Client: Which surface of the target does this nanobody cover?

Consultant: A largely helical face and the nearby C-terminal tail of an initiator Rep WH1 domain-containing protein from Planococcus. All structures and binding effects here are predictions, not measurements.

Client: The target sequence is: MGVFILEHQIINEGKYMMEIYQGNALTEMEKKIIFIVASLVNKTDQEDQTYELPIDELYRFLELEGLNSHLQFKEIIDELMSKVVEIPREDGGWLMTHWLASVKYIKDTEVIQFTFSSKLMPYFLQLKRYLFNCKS

The starting nanobody, numbered sequentially rather than by an antibody scheme, is: QVQLQESGGGLVQAGGSLRLSCAASGRTSSVLVMAWFRQTPGKEREFVAAINLLNGDTLYADSVKGRLTISRGNAKNTVSLQMNVLKPDDTAVYYCAAISLNLPGTYGYWGQGTQVTVSS

How do they meet?

Consultant: The binder's CDR loops cover the target's hydrophobic F35, I36, L53, F61 and F132. Around these lie charged target residues, including K32, E63 and K128.

Client: The first round changes V to Y at position 33, in CDR1. What happens?

Consultant: Predicted binding is unchanged. Tyrosine rests against the target's F132, as valine does, but the pose shifts and the binder's L59 and Y107 lose hold of F132. The ring seems to rearrange contacts without net benefit.

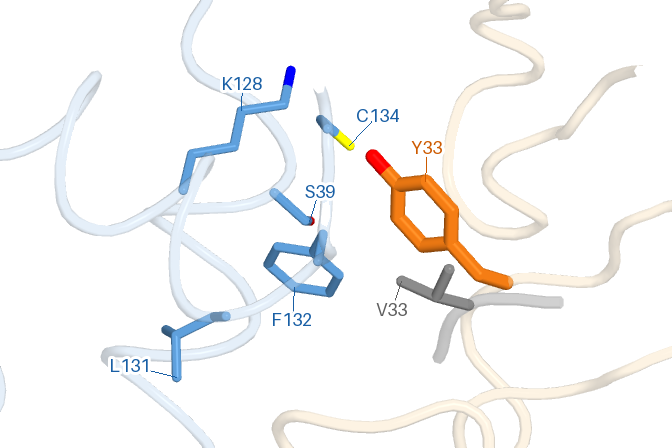
V to Y at position 33 near the target's L131 and F132, with the old side chain gray, the new one orange and target residues blue. In every panel, a dashed line is a polar contact in that particular model; some don't hold up in repeat predictions, and the text doesn't count them.

Client: And L to D at position 54, in CDR2?

Consultant: A large predicted loss. Leucine lies against the target's L53 and F61, while the aspartate variant cannot be placed reliably. A charge probably suits that oily patch poorly.

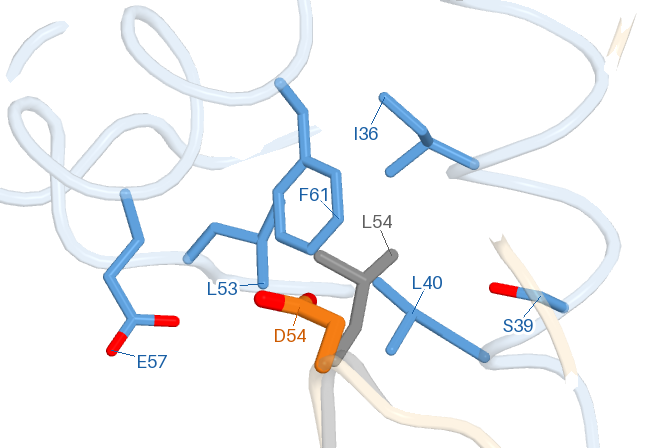
L to D at position 54, overlaid on the earlier pose, near the target's L53, E57 and F61.

Client: What about S to G at position 30, in CDR1?

Consultant: The predicted effect is neutral. Serine has no consistent partner and glycine only grazes the target's F61, so little appears to be at stake.

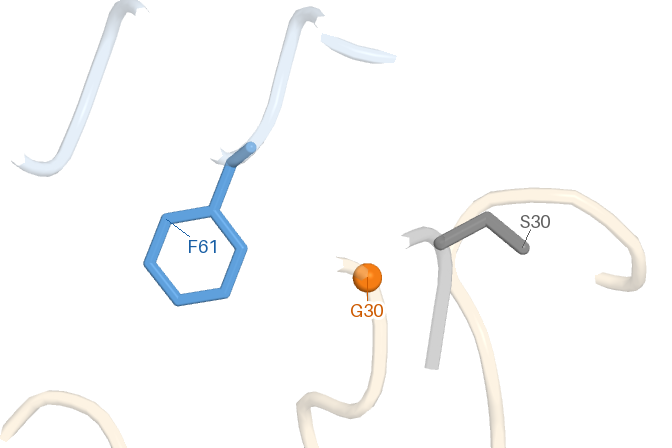
S to G at position 30 beside the target's F61.

Client: Next is P to I at position 104, in CDR3.

Consultant: That is a predicted gain, and it becomes the working design. Proline touches the target's F35; isoleucine keeps that contact and reaches the target's K32. The branched chain plausibly covers more of this helix. The binder's Y107 also meets the target's N133.

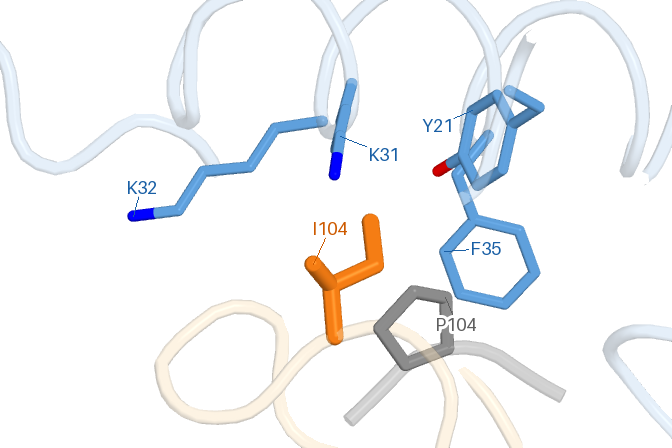
P to I at position 104 near the target's K32 and F35.

Client: What about V to I at position 33 together with T to A at position 58, in CDR2?

Consultant: Predicted binding is improved, and both edits carry forward. Isoleucine adds the target's F35 to valine's contact with F132, while position 58 has no steady partner either way. A slightly longer aliphatic chain may fit better, but neither edit can be credited alone.

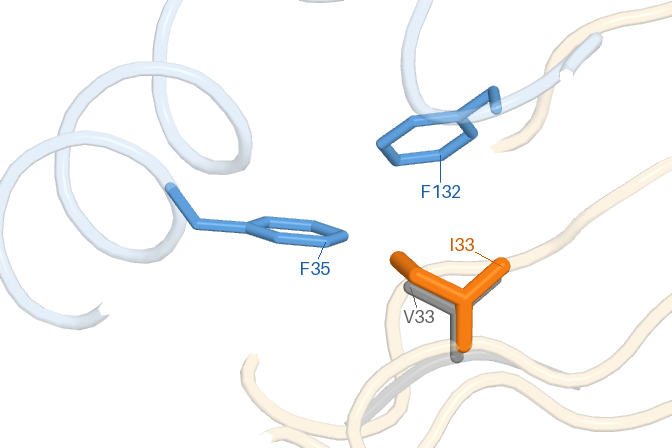
V to I at position 33 with the target's F35 and F132.

Client: Then L to F at position 32, in CDR1?

Consultant: Predicted binding stays level, so leucine remains. It touches the target's F35, I36 and F61, whereas phenylalanine touches F61 and L131. This looks like an even trade of hydrophobic contacts.

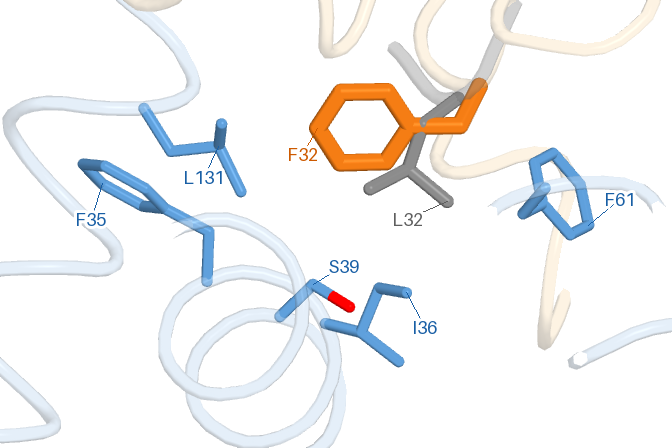
L to F at position 32 among the target's F35, I36, F61 and L131.

Client: How does L to E at position 54 fare?

Consultant: It is computed to be strongly unfavorable. Glutamate still reaches the target's L53, but loses F61 and brings its negative charge close to the target's E57. Taken with the aspartate result, this suggests that the site needs hydrophobic cover and resists acids.

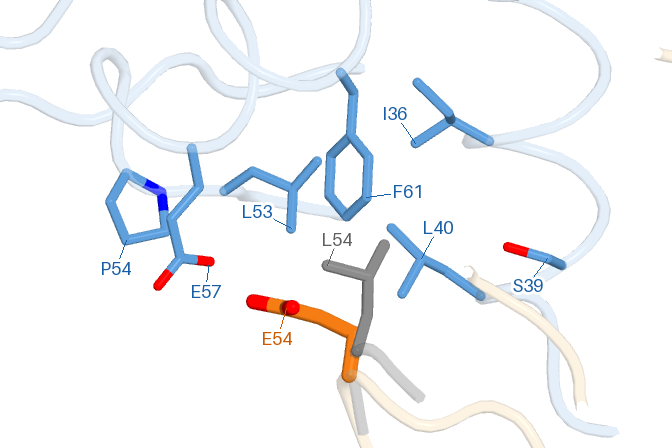
L to E at position 54 near the target's L53, E57 and F61.

Client: And D to Y at position 57, in CDR2?

Consultant: The predicted effect is negative. Aspartate hydrogen-bonds to the target's N42, while tyrosine merely leans against it. Losing the charge may matter too, with the target's K128 nearby.

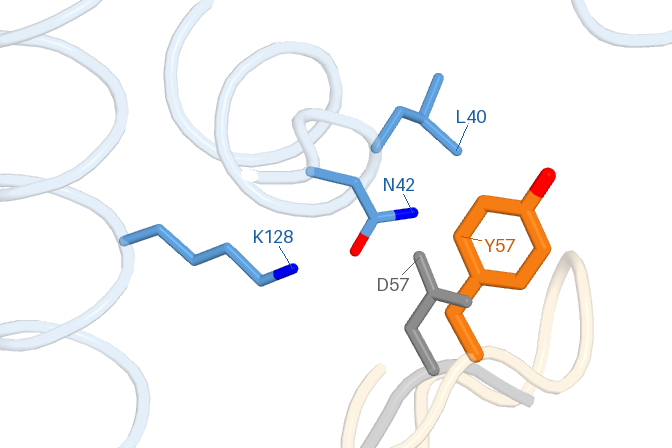
D to Y at position 57 near the target's N42 and K128.

Client: What does Y to D at position 107, in CDR3, do?

Consultant: Predicted binding is reduced. Tyrosine hydrogen-bonds to the backbone of the target's F132 and lies against F132 and C134. Aspartate only brushes the target's tail, and the pose shifts. The large polar ring probably helps anchor this end.

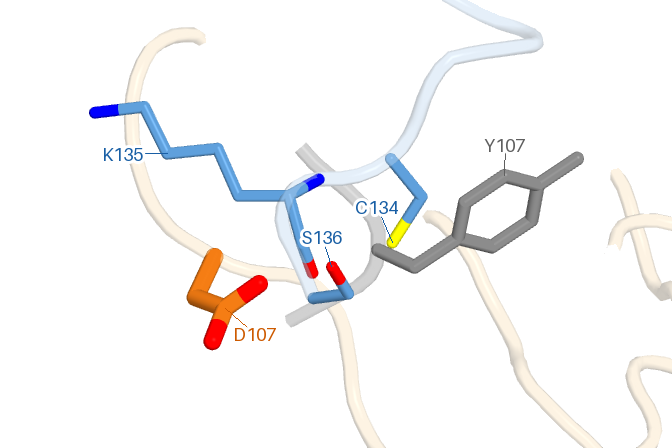
Y to D at position 107, with the old binder overlaid on the new pose, near the target's C134, K135 and S136.

Client: What about N to D at position 52, in CDR2?

Consultant: That gives a predicted loss. Asparagine hydrogen-bonds to both the side chain and backbone of the target's S39; aspartate keeps only the side-chain bond. The likely reason is that an amide can donate a hydrogen bond and a carboxylate cannot.

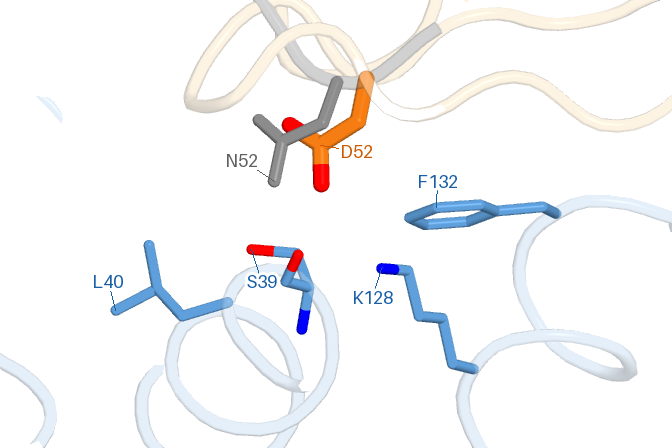
N to D at position 52 near the target's S39 and F132.

Client: Now L to D at position 101, in CDR3.

Consultant: The predicted effect is strongly negative. Leucine nestles among the target's K32, F35, I36 and F61. Aspartate gives up those contacts and sits near the like-charged target E63, which also loses its hydrogen bond to the binder's N102. Lost packing and repulsion probably both contribute.

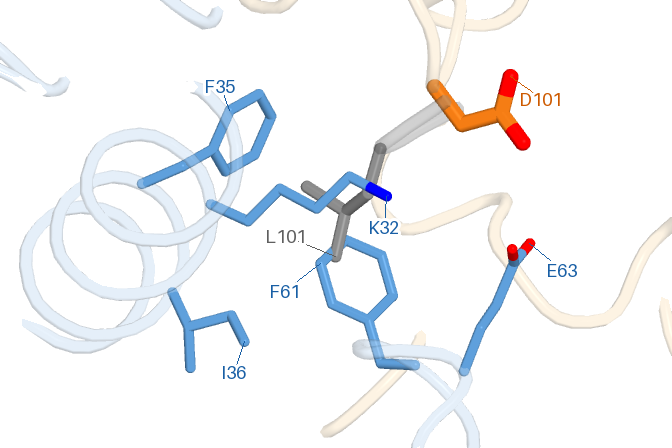
L to D at position 101 among the target's K32, F35, I36, F61 and E63.

Client: And D to E at position 57?

Consultant: It is computed to be favorable and joins the working design. Aspartate's hydrogen bond to the target's N42 gives way to a salt bridge with the target's K128. Aspartate makes that bridge in the starting design, but the longer glutamate may reach it more easily now. CDR1 also trades contacts with the target's F35 and I36 for hydrogen bonds to its E63 and F61 backbone.

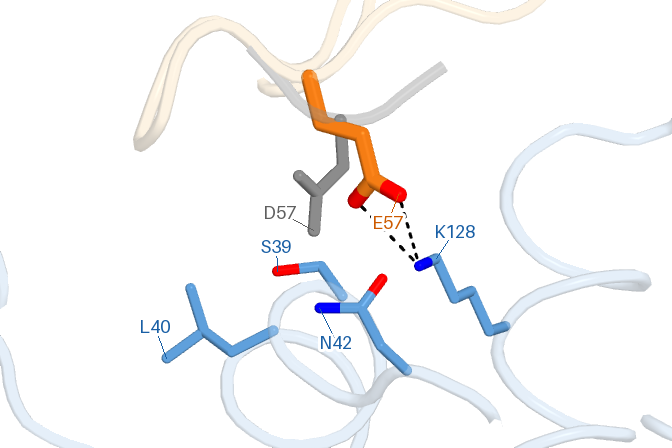
D to E at position 57 near the target's N42 and K128.

Client: What about N to F at position 102 with Y to E at position 107, both in CDR3?

Consultant: Predicted binding is sharply reduced. The original residues hydrogen-bond to the target's K32 and F132 backbone, respectively, and the variant has no dependable pose. Another acid at 107 is a plausible culprit, but the two effects cannot be separated.

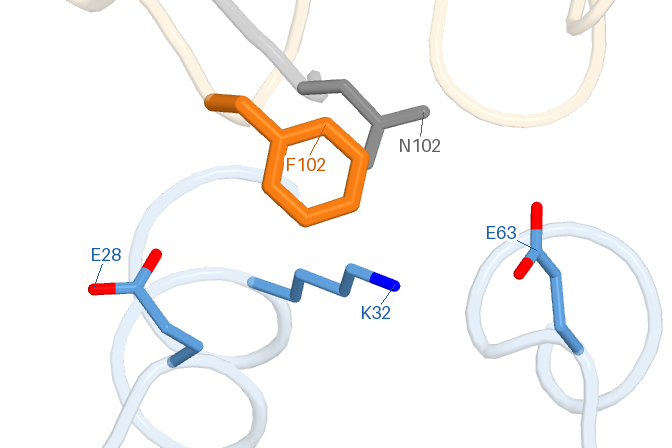
N to F at position 102 near the target's E28, K32 and E63.

Client: How about I to Y at position 104?

Consultant: The predicted loss is large. Isoleucine sits against the target's F35. Tyrosine instead meets the target's E28 and K31, hydrogen-bonding to E28. Other binder residues pick up F35, so the contacts don't fully explain the drop, though the ring may be too bulky here.

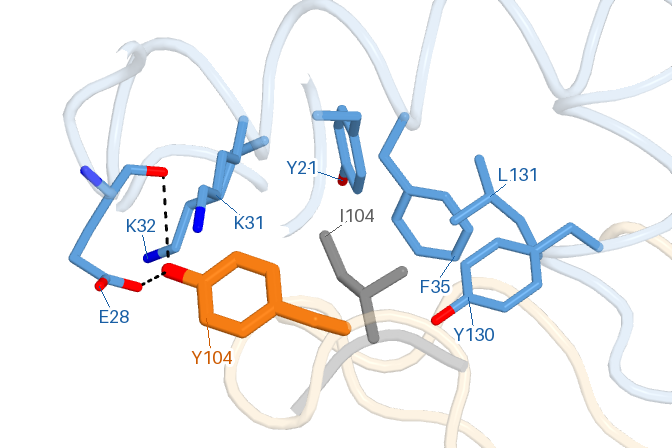
I to Y at position 104 near the target's E28, K31 and F35.

Client: And N to I at position 52 with L to Q at position 101?

Consultant: The pair is computed to be very unfavorable. Isoleucine touches the target's S39 but cannot form asparagine's hydrogen bonds. Glutamine bonds to the target's K32 and E63 but abandons leucine's contacts with I36 and F61, and the pose shifts. Either mismatch in polarity could be responsible.

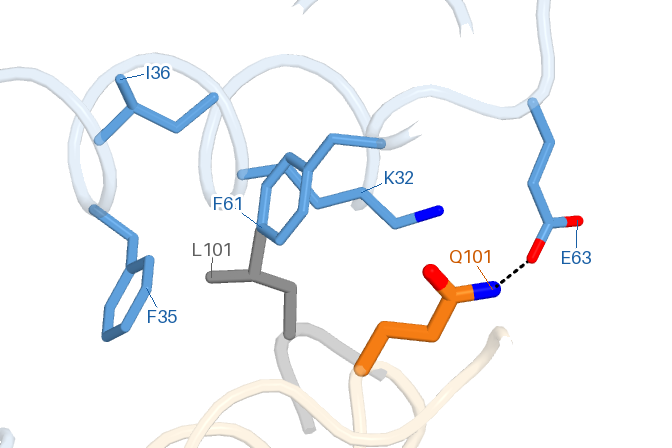
L to Q at position 101 near the target's K32, I36, F61 and E63.

Client: What comes of I to L at position 99, in CDR3?

Consultant: The predicted effect is positive, so the working design takes it. Isoleucine touches the target's L131 and F132; leucine touches L131 and C134. Its different branching may fit the start of the tail better, though the contacts alone don't show why.

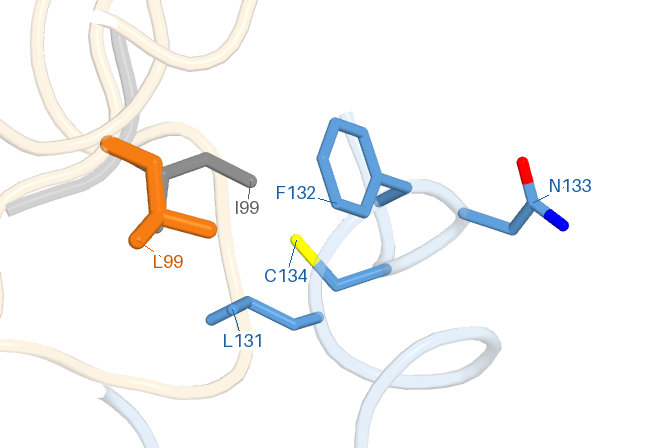
I to L at position 99 near the target's L131, F132 and C134.

Client: Then E to L at position 57?

Consultant: Predicted binding is reduced. The salt bridge to the target's K128 disappears, leaving leucine resting against the target's N42. As with tyrosine, an uncharged side chain seems a poor substitute for an acid here.

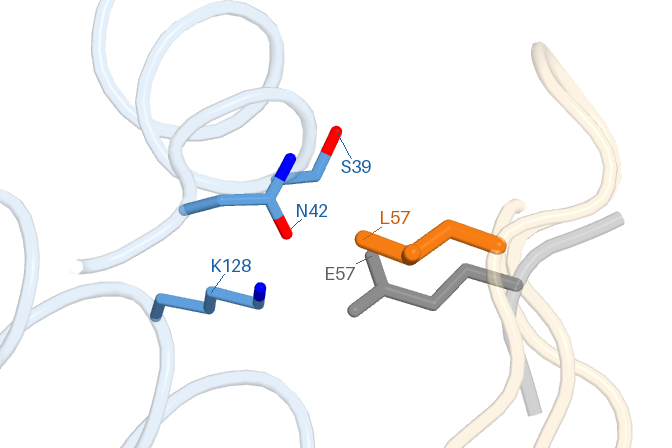
E to L at position 57 near the target's N42 and K128.

Client: And A to M at position 50, in CDR2, with L to M at position 101?

Consultant: Together they give a large predicted loss. Position 50 exchanges the target's F132 for C134. Position 101 keeps the target's K32 and gains F35, but loses I36 and F61. Methionine is hydrophobic too, so shape may be the issue, at either position or both.

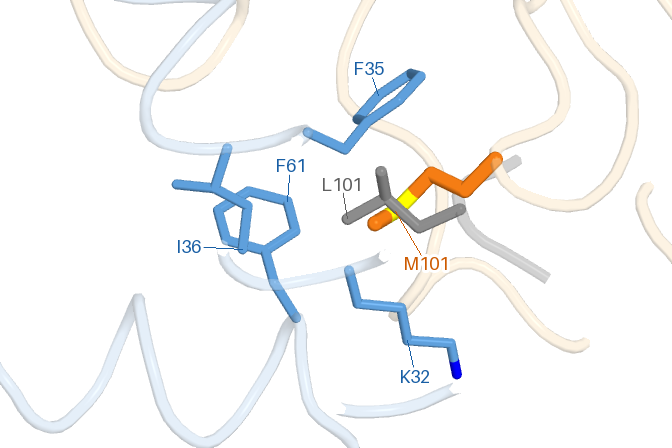
L to M at position 101 among the target's K32, F35, I36 and F61.

Client: Which design comes out best overall?

Consultant: The one carrying V to I at position 33, D to E at position 57, T to A at position 58, I to L at position 99 and P to I at position 104. Its predicted gain over the start is large, and its interface is modelled with confidence.

Its sequence is: QVQLQESGGGLVQAGGSLRLSCAASGRTSSVLIMAWFRQTPGKEREFVAAINLLNGEALYADSVKGRLTISRGNAKNTVSLQMNVLKPDDTAVYYCAALSLNLIGTYGYWGQGTQVTVSS

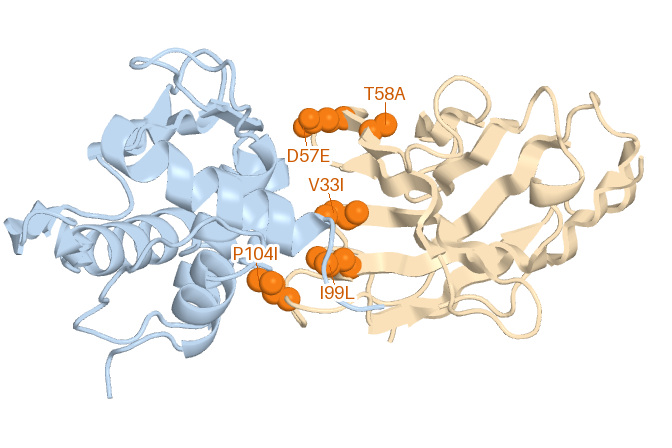
The final complex, with the target pale blue, the binder pale orange and side chains that differ from the start as orange spheres.

Client: So what does this target want from a binder?

Consultant: The predictions favor closely fitted aliphatic side chains over its hydrophobic face. That means leucine at binder position 54 for the target's L53 and F61, leucine at 101 for I36 and F61, isoleucine at 104 for F35, and leucine at 99 for L131 and C134. Isoleucine at 33 also fits, though it arrives with a second edit.

Around that core, they favor specific polar partners: asparagine at binder position 52 for the target's S39, glutamate at 57 for K128, and tyrosine at 107 for the F132 backbone and the tail.

They disfavor acids at binder positions 52, 54, 101 and 107, most strongly at 54 and 101, near the target's own E57 and E63. They also argue against removing the binder's charge at 57 or placing tyrosine at 104. Larger rings at binder positions 32 and 33 are tolerated but bring no predicted gain.